Mutating a nanobody against a Mesorhizobium Myb-like protein

The target is a Myb-like domain-containing protein from Mesorhizobium.

Target sequence: MGVVWMERDRSKGRWTREELKQLKQLAAKRVDLNVIAKELGRTPSAVRTKATQRAIPLKGTKKIGLV

Starting nanobody, numbered sequentially rather than by an antibody scheme: EVQLVESGGGVVQPGGSLRLSCAASGSTAGVLYWAWYRQAPGKQRELVALILDDGFTISADSVKGRFTISRVNAKDTVYLQMNSLRPEDTALYYCYMRRRLGGRDFDYWGQGTLVTVSS

Structure prediction before any mutation:
């Protein structure tokens, strides 16, 4: 196929502004991580990592024993 | 304090429908969302659907297009309309409410209503 299809799936790799907004909204309502992840079509790990990077508190986030 | 009371469970044939109701006694001030969970024998409890205080809904993939969560404004009642029921929907269904008061989160669970789907 010679036509470049720039409509590649970007929602599963890169986070869109809309996904970040929805993450913030669901987290603010204290929706559980697994539920947020399924709604966004992402893994719980990906959601947790993104939330940490953006300083978004999550309901039920288990503390990691790295300290 | 809040109590949640479910009703509407029963025995139904595959392909049938049921409507579950959940009534809250007491204040629902500060509600963040309502939800229905279910637990089949030998399995972990799972989310079926939730509805945020602003009306946004989320449903499990296994029930999308078949189950609808709703609530009526000015009522402390949440519904789960279950259509096209399957044997795998057999479970104890729990009403759940989460609220935030004074910066603290509170969880409330009903006692459950049994749904059995069998021929």
């Amino acid at each position: 196929m010679g036509v470049v299809w720039m409509e590649r799936d970007r929602s599963k790799g890169r986070w869109t502004r809309e996904e970040l907004k929805q993450l913030k909204q669901l987290a603010a309502k204290r929706v559980d991580l697994n539920v947020i992840a399924k709604e966004l079509g992402r893994t719980p790990s990906a959601v947790r990592t993104k939330a940490t990077q953006r300083a978004i508190p999550l309901k039920g986030t288990k503390k990691i024993g790295l300290v | 304090e809040v109590q949640l009371v479910e009703s509407g469970g029963g025995v139904v044939q595959p392909g049938g429908s049921l409507r579950l109701s959940c009534a809250a006694s007491g204040s629902t001030a500060g509600v963040l969302y309502w939800a229905w969970y279910r637990q089949a024998p030998g399995k972990q409890r799972e989310l079926v659907a939730l509805i945020l205080d602003d009306g946004f809904t989320i449903s499990a993939d296994s029930v999308k297009g078949r189950f609808t969560i709703s609530r009526v404004n000015a009522k402390d009642t949440v519904y789960l309309q279950m259509n096209s029921l399957r044997p795998e929907d057999t479970a104890l269904y729990y009403c759940y409410m989460r609220r935030r008061l004074g910066g603290r989160d509170f969880d409330y669970w009903g006692q459950g209503t049994l749904v059995t789907v069998s021929s």

All structures here are computed, and every effect on binding reflects a prediction model's judgement of the interface, not a measurement.

The first mutant carries D53->W in the binder's CDR2, and the modelled interface deteriorates sharply. D53 forms a salt bridge with target K29, whereas with tryptophan the model cannot place the binder with confidence. A bulky, neutral ring is probably a poor substitute for a carboxylate facing a lysine. The starting design remains the template, the best design so far, on which each new mutant is built.

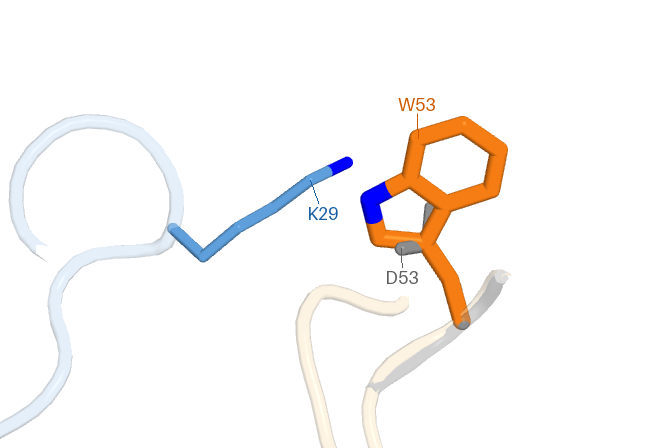
D53->W overlaid on the template's pose beside target K29, with the old side chain in gray, the new one in orange and the target in blue. Only one of the repeated predictions is pictured each time, with dashes for its possible hydrogen bonds; the description keeps to bonds found in a majority of the models.

Pairing R98->I with D105->L in CDR3 leaves the modelled interface about as good as before. In the template, binder R98 lies against target R30 and K59, close to the lysine's like charge, while binder D105 forms a salt bridge with R30. The mutant adopts a different pose, with I98 against target K29 and L105 against target Q25, L26 and K29. The new packing may offset the lost charge pair, but the two mutations cannot be judged separately. Neither is kept.

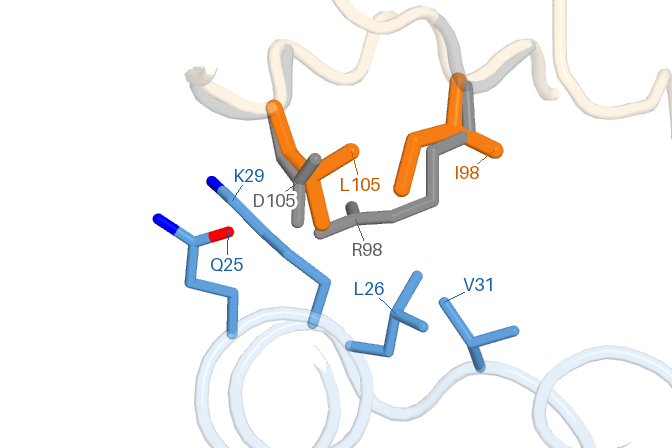
R98->I and D105->L, with the old binder overlaid on the new pose, near target Q25, L26, K29 and V31.

With Y33->D in CDR1, the modelled interface deteriorates badly. The tyrosine rests on target V31, and the aspartate mutant has no reliable pose. A small charged group is presumably ill suited to covering a hydrophobic valine, so the template keeps Y33.

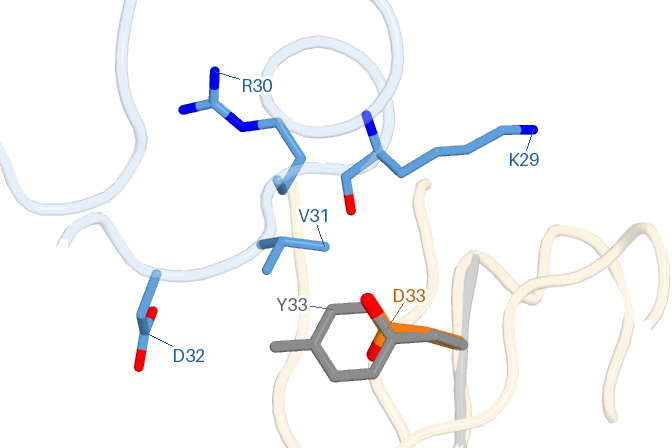
Y33->D overlaid on the template's pose, with target K29, R30, V31 and D32.

The CDR3 mutation R100->Y improves the modelled interface. Binder R100 holds a positive charge near target R30, while tyrosine packs against that same arginine. The gain plausibly comes from removing repulsion and offering a flat ring, a common partner for arginine's planar end group. This mutant becomes the template.

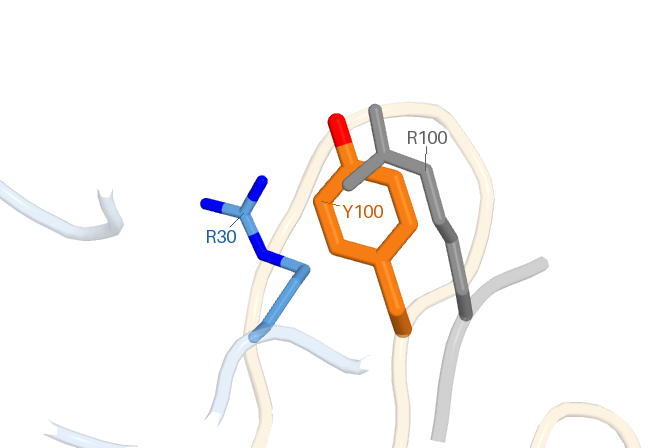
R100->Y beside target R30.

Next comes Y33->F in CDR1, and the modelled interface improves. Both rings sit on target V31, so the contacts alone do not explain the difference. Phenylalanine lacks only the hydroxyl, a polar group that may be costly to bury beside a valine. F33 joins Y100 in the template.

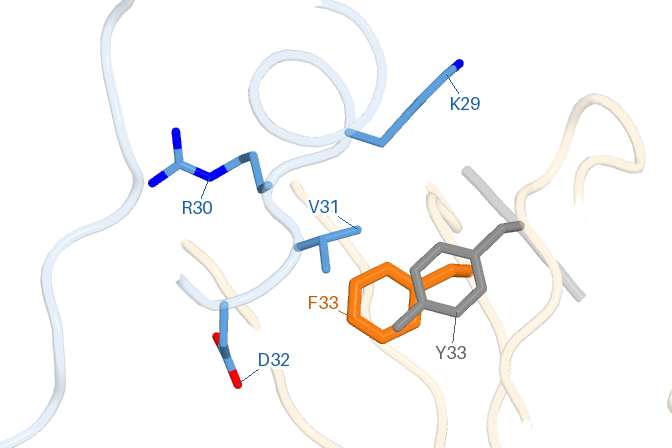
Y33->F with target K29, R30, V31 and D32.

When W34->M in CDR1 is combined with R98->Q in CDR3, the modelled interface improves. Position 34 makes no consistent contact with the target before or after. In the current template, binder R98 hydrogen bonds to the backbone of target R30 and forms a salt bridge with target D32, but it also presses against the positively charged target K59. Q98 instead lies against R30 and K59 and hydrogen bonds to the lysine.

Target K59 also gains a hydrogen bond from binder Y96 and a salt bridge from binder D107, while binder D53 and D105 lose their packing on target K29 and R30, respectively. Removing a positive charge may let CDR3 gather around K59, although this mutant alone cannot divide the credit between its mutations. Both are carried forward.

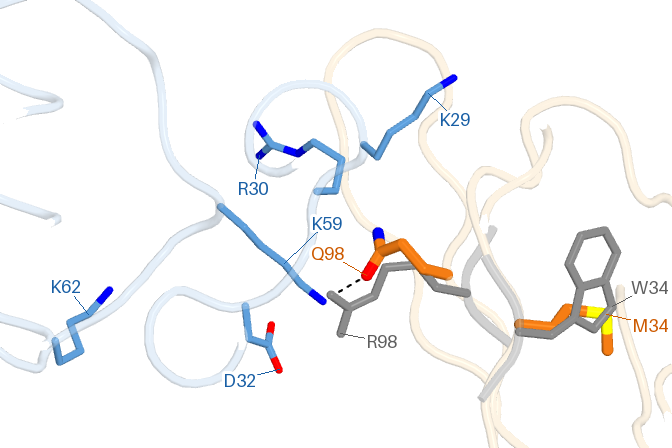
R98->Q and W34->M, with target K29, R30, D32, K59 and K62.

After Y96->I in CDR3, the modelled interface holds steady. The tyrosine's hydrogen bond to target K59 disappears, and isoleucine makes no lasting contact in its place. That bond seems dispensable, perhaps because the lysine has other partners on the binder. The template retains Y96.

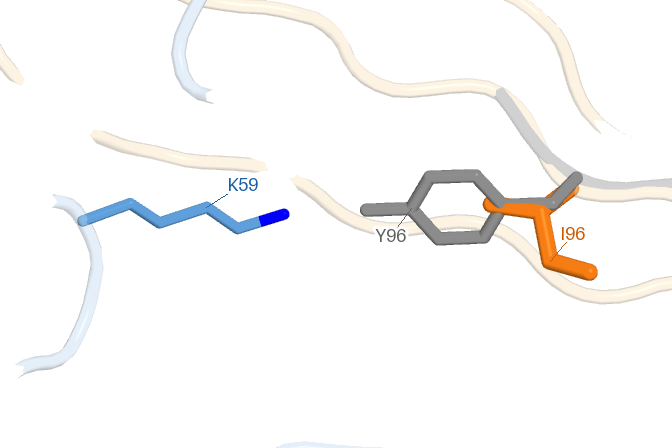
Y96->I near target K59.

Mutating Q98->D in CDR3 makes the modelled interface deteriorate steeply. Aspartate forms a salt bridge with target K59, replacing glutamine's hydrogen bond to that lysine and its packing on target R30 and K59. Elsewhere, binder F33 gains contact with target R30, binder Y37 meets target I64, and binder D107 pairs with target K62. These gains make the result hard to explain from contacts. The shorter side chain may give up important packing, or its charge may sit poorly in a loop that already carries D105 and D107. Q98 stays.

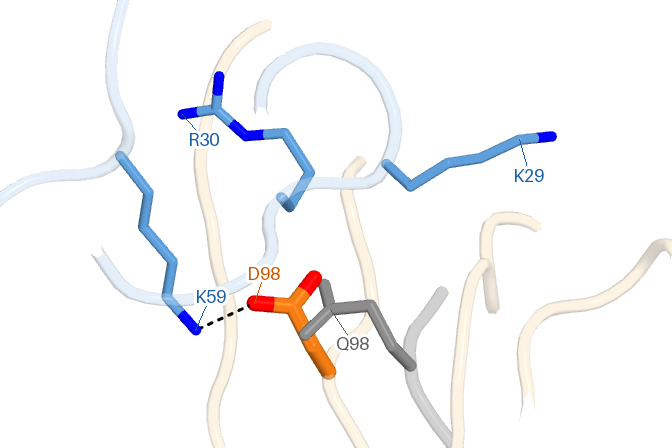
Q98->D with target K29, R30 and K59.

In the CDR2 mutant I58->K, the modelled interface deteriorates severely. Isoleucine nestles against target L26, V35 and E39, and with lysine the model finds no convincing arrangement. Although E39 offers an opposite charge, the leucine and valine make this patch largely hydrophobic, which probably favors a nonpolar side chain. The mutation is dropped.

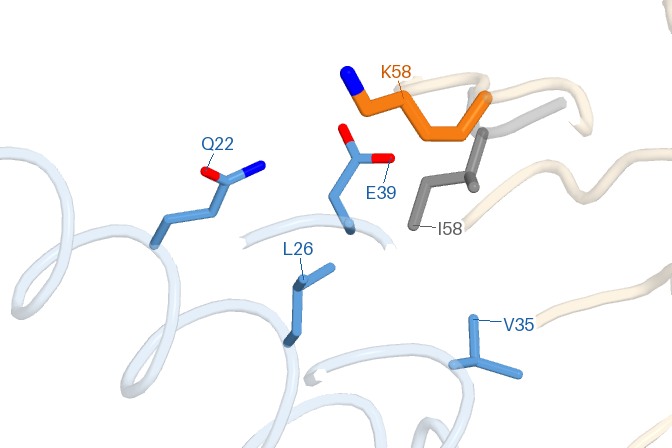
I58->K overlaid on the template's pose, with target Q22, L26, V35 and E39.

With F33->L in CDR1, the modelled interface deteriorates. Leucine still touches target V31, but the hydrogen bond between binder Q98 and target K59 is lost. Hydrophobicity alone appears insufficient here, and the larger ring may fill the space better and help position its neighbors. The template keeps F33.

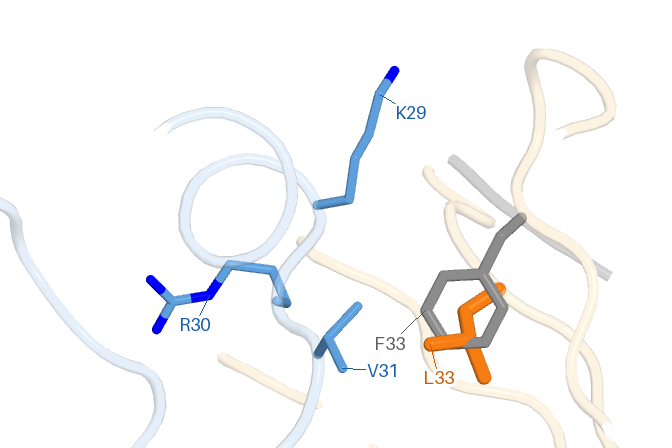
F33->L with target K29, R30 and V31.

The next mutant carries Q98->Y in CDR3, and its modelled interface deteriorates greatly. Glutamine fits against target R30 and K59 and hydrogen bonds to the latter, while tyrosine leaves the binder's placement uncertain. Tyrosine can form hydrogen bonds too, but its rigid ring may be too large for this spot. It is not adopted.

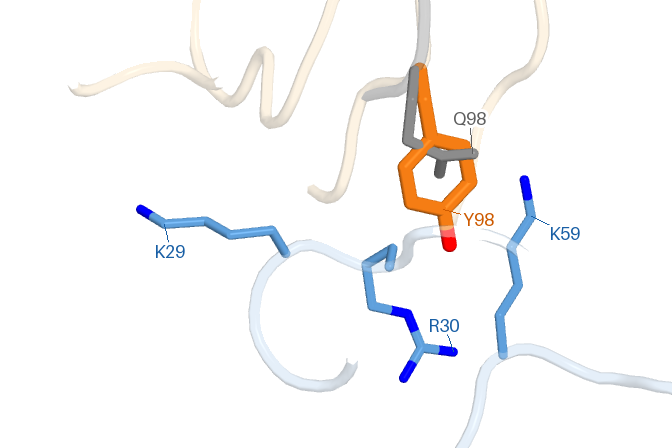
Q98->Y overlaid on the template's pose, with target K29, R30 and K59.

Q98->R restores the original CDR3 residue while leaving M34 in place, and the modelled interface deteriorates. Arginine recovers its salt bridge with target D32 and its hydrogen bond to the backbone of target R30, and binder D53 again packs against target K29. However, a positive charge is back beside target K59, which loses its bonds to binder Q98, Y96 and D107. This comparison isolates a benefit of glutamine and suggests that satisfying K59 matters more than reaching D32. Q98 is retained.

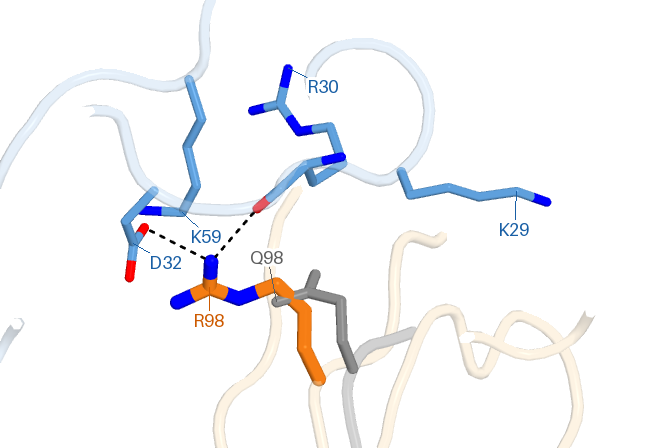
Q98->R with target K29, R30, D32 and K59.

Making the CDR1 mutation L32->V causes the modelled interface to deteriorate sharply. Leucine lies along target K29 and R30, whereas the valine mutant yields no trustworthy pose. Lysine and arginine have hydrocarbon stems that a nonpolar residue can cover, and valine, shorter and branched nearer the backbone, may not reach them. L32 stays.

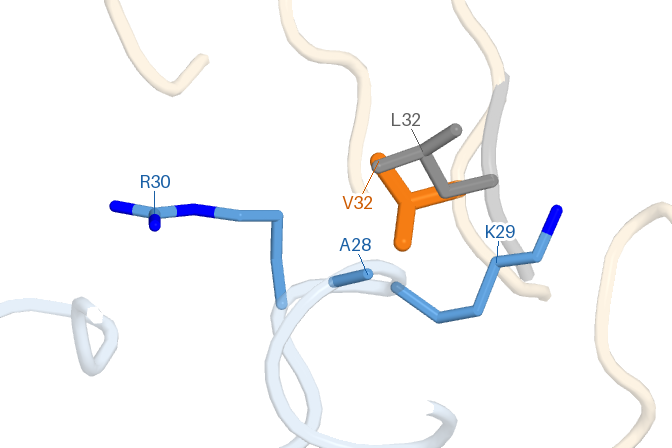
L32->V overlaid on the template's pose, with target A28, K29 and R30.

F106->Y in CDR3 leaves the modelled interface essentially unchanged. Neither ring makes a persistent contact with the target, so the added hydroxyl probably has little to gain or disturb. The template keeps F106.

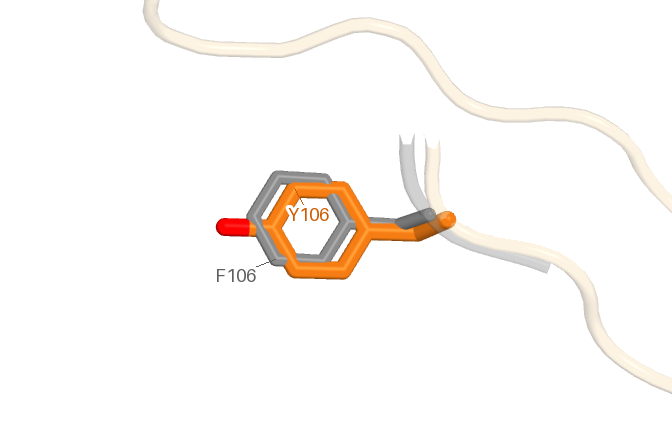
F106->Y, with no target residue close enough to be drawn.

With Y100->L in CDR3, the modelled interface deteriorates. Leucine contacts target R30 just as tyrosine does, but binder D105 shifts its packing from target K59 to R30, and binder D107 loses its salt bridge with K59. Since both side chains are neutral, tyrosine seems to offer more than relief from repulsion, perhaps holding the loop where it can engage K59. Y100 remains.

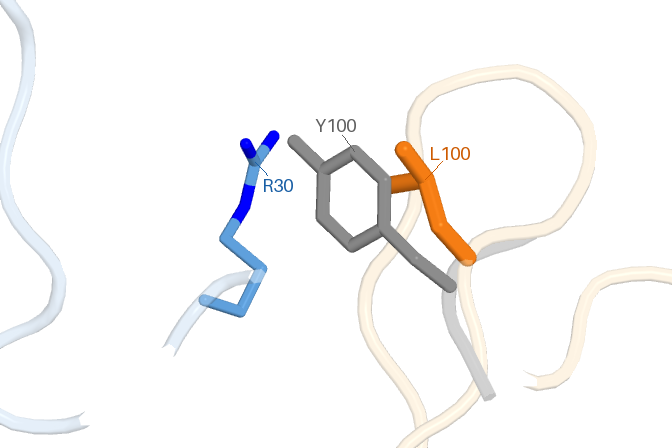
Y100->L beside target R30.

The mutation D53->K reverses a charge in CDR2, and the modelled interface deteriorates drastically. Aspartate pairs with target K29, and with lysine there the model settles on no dependable pose. Repulsion between the lysines may contribute, but the similar result with tryptophan points to the lost salt bridge as a shared cause. D53 is kept.

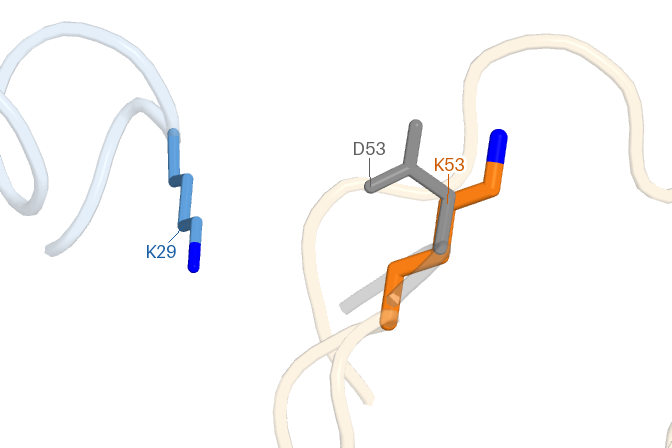
D53->K overlaid on the template's pose beside target K29.

The best design overall carries Y33->F, W34->M, R98->Q and R100->Y. Its modelled interface improves greatly on the starting one and is predicted with moderate confidence.

Final sequence: EVQLVESGGGVVQPGGSLRLSCAASGSTAGVLFMAWYRQAPGKQRELVALILDDGFTISADSVKGRFTISRVNAKDTVYLQMNSLRPEDTALYYCYMQRYLGGRDFDYWGQGTLVTVSS

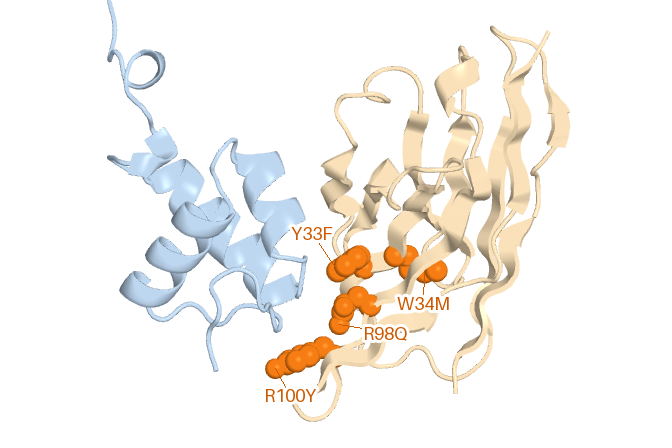
The whole final complex, with the target in pale blue, the binder in pale orange and the side chains that differ from the start as orange spheres.

The predictions favor a binder that accommodates the target's positive K29, R30 and K59 while covering its hydrophobic L26, V31 and V35. For K29, that means an acidic side chain at binder position 53, plus leucine at 32 to lie along both K29 and R30. Target R30 is best served by an aromatic tyrosine at 100, alongside a salt bridge from binder D105. Target K59 favors a neutral, polar glutamine at 98, accompanied by a salt bridge from binder D107. The hydrophobic surface calls for phenylalanine at 33 and isoleucine at 58, with binder L47, L50 and F56 adding cover. Positions 96 and 106 tolerate the mutations tried, and the contribution of M34 remains unresolved.

The predictions disfavor positive charges beside the target's basic residues, charged side chains at 33 or 58, losing the acid at 53, and smaller aliphatic replacements at 32, 33 or 100. At 98, both tyrosine and aspartate fare far worse than glutamine, so even on this positively charged surface, a new salt bridge does not guarantee better predicted binding.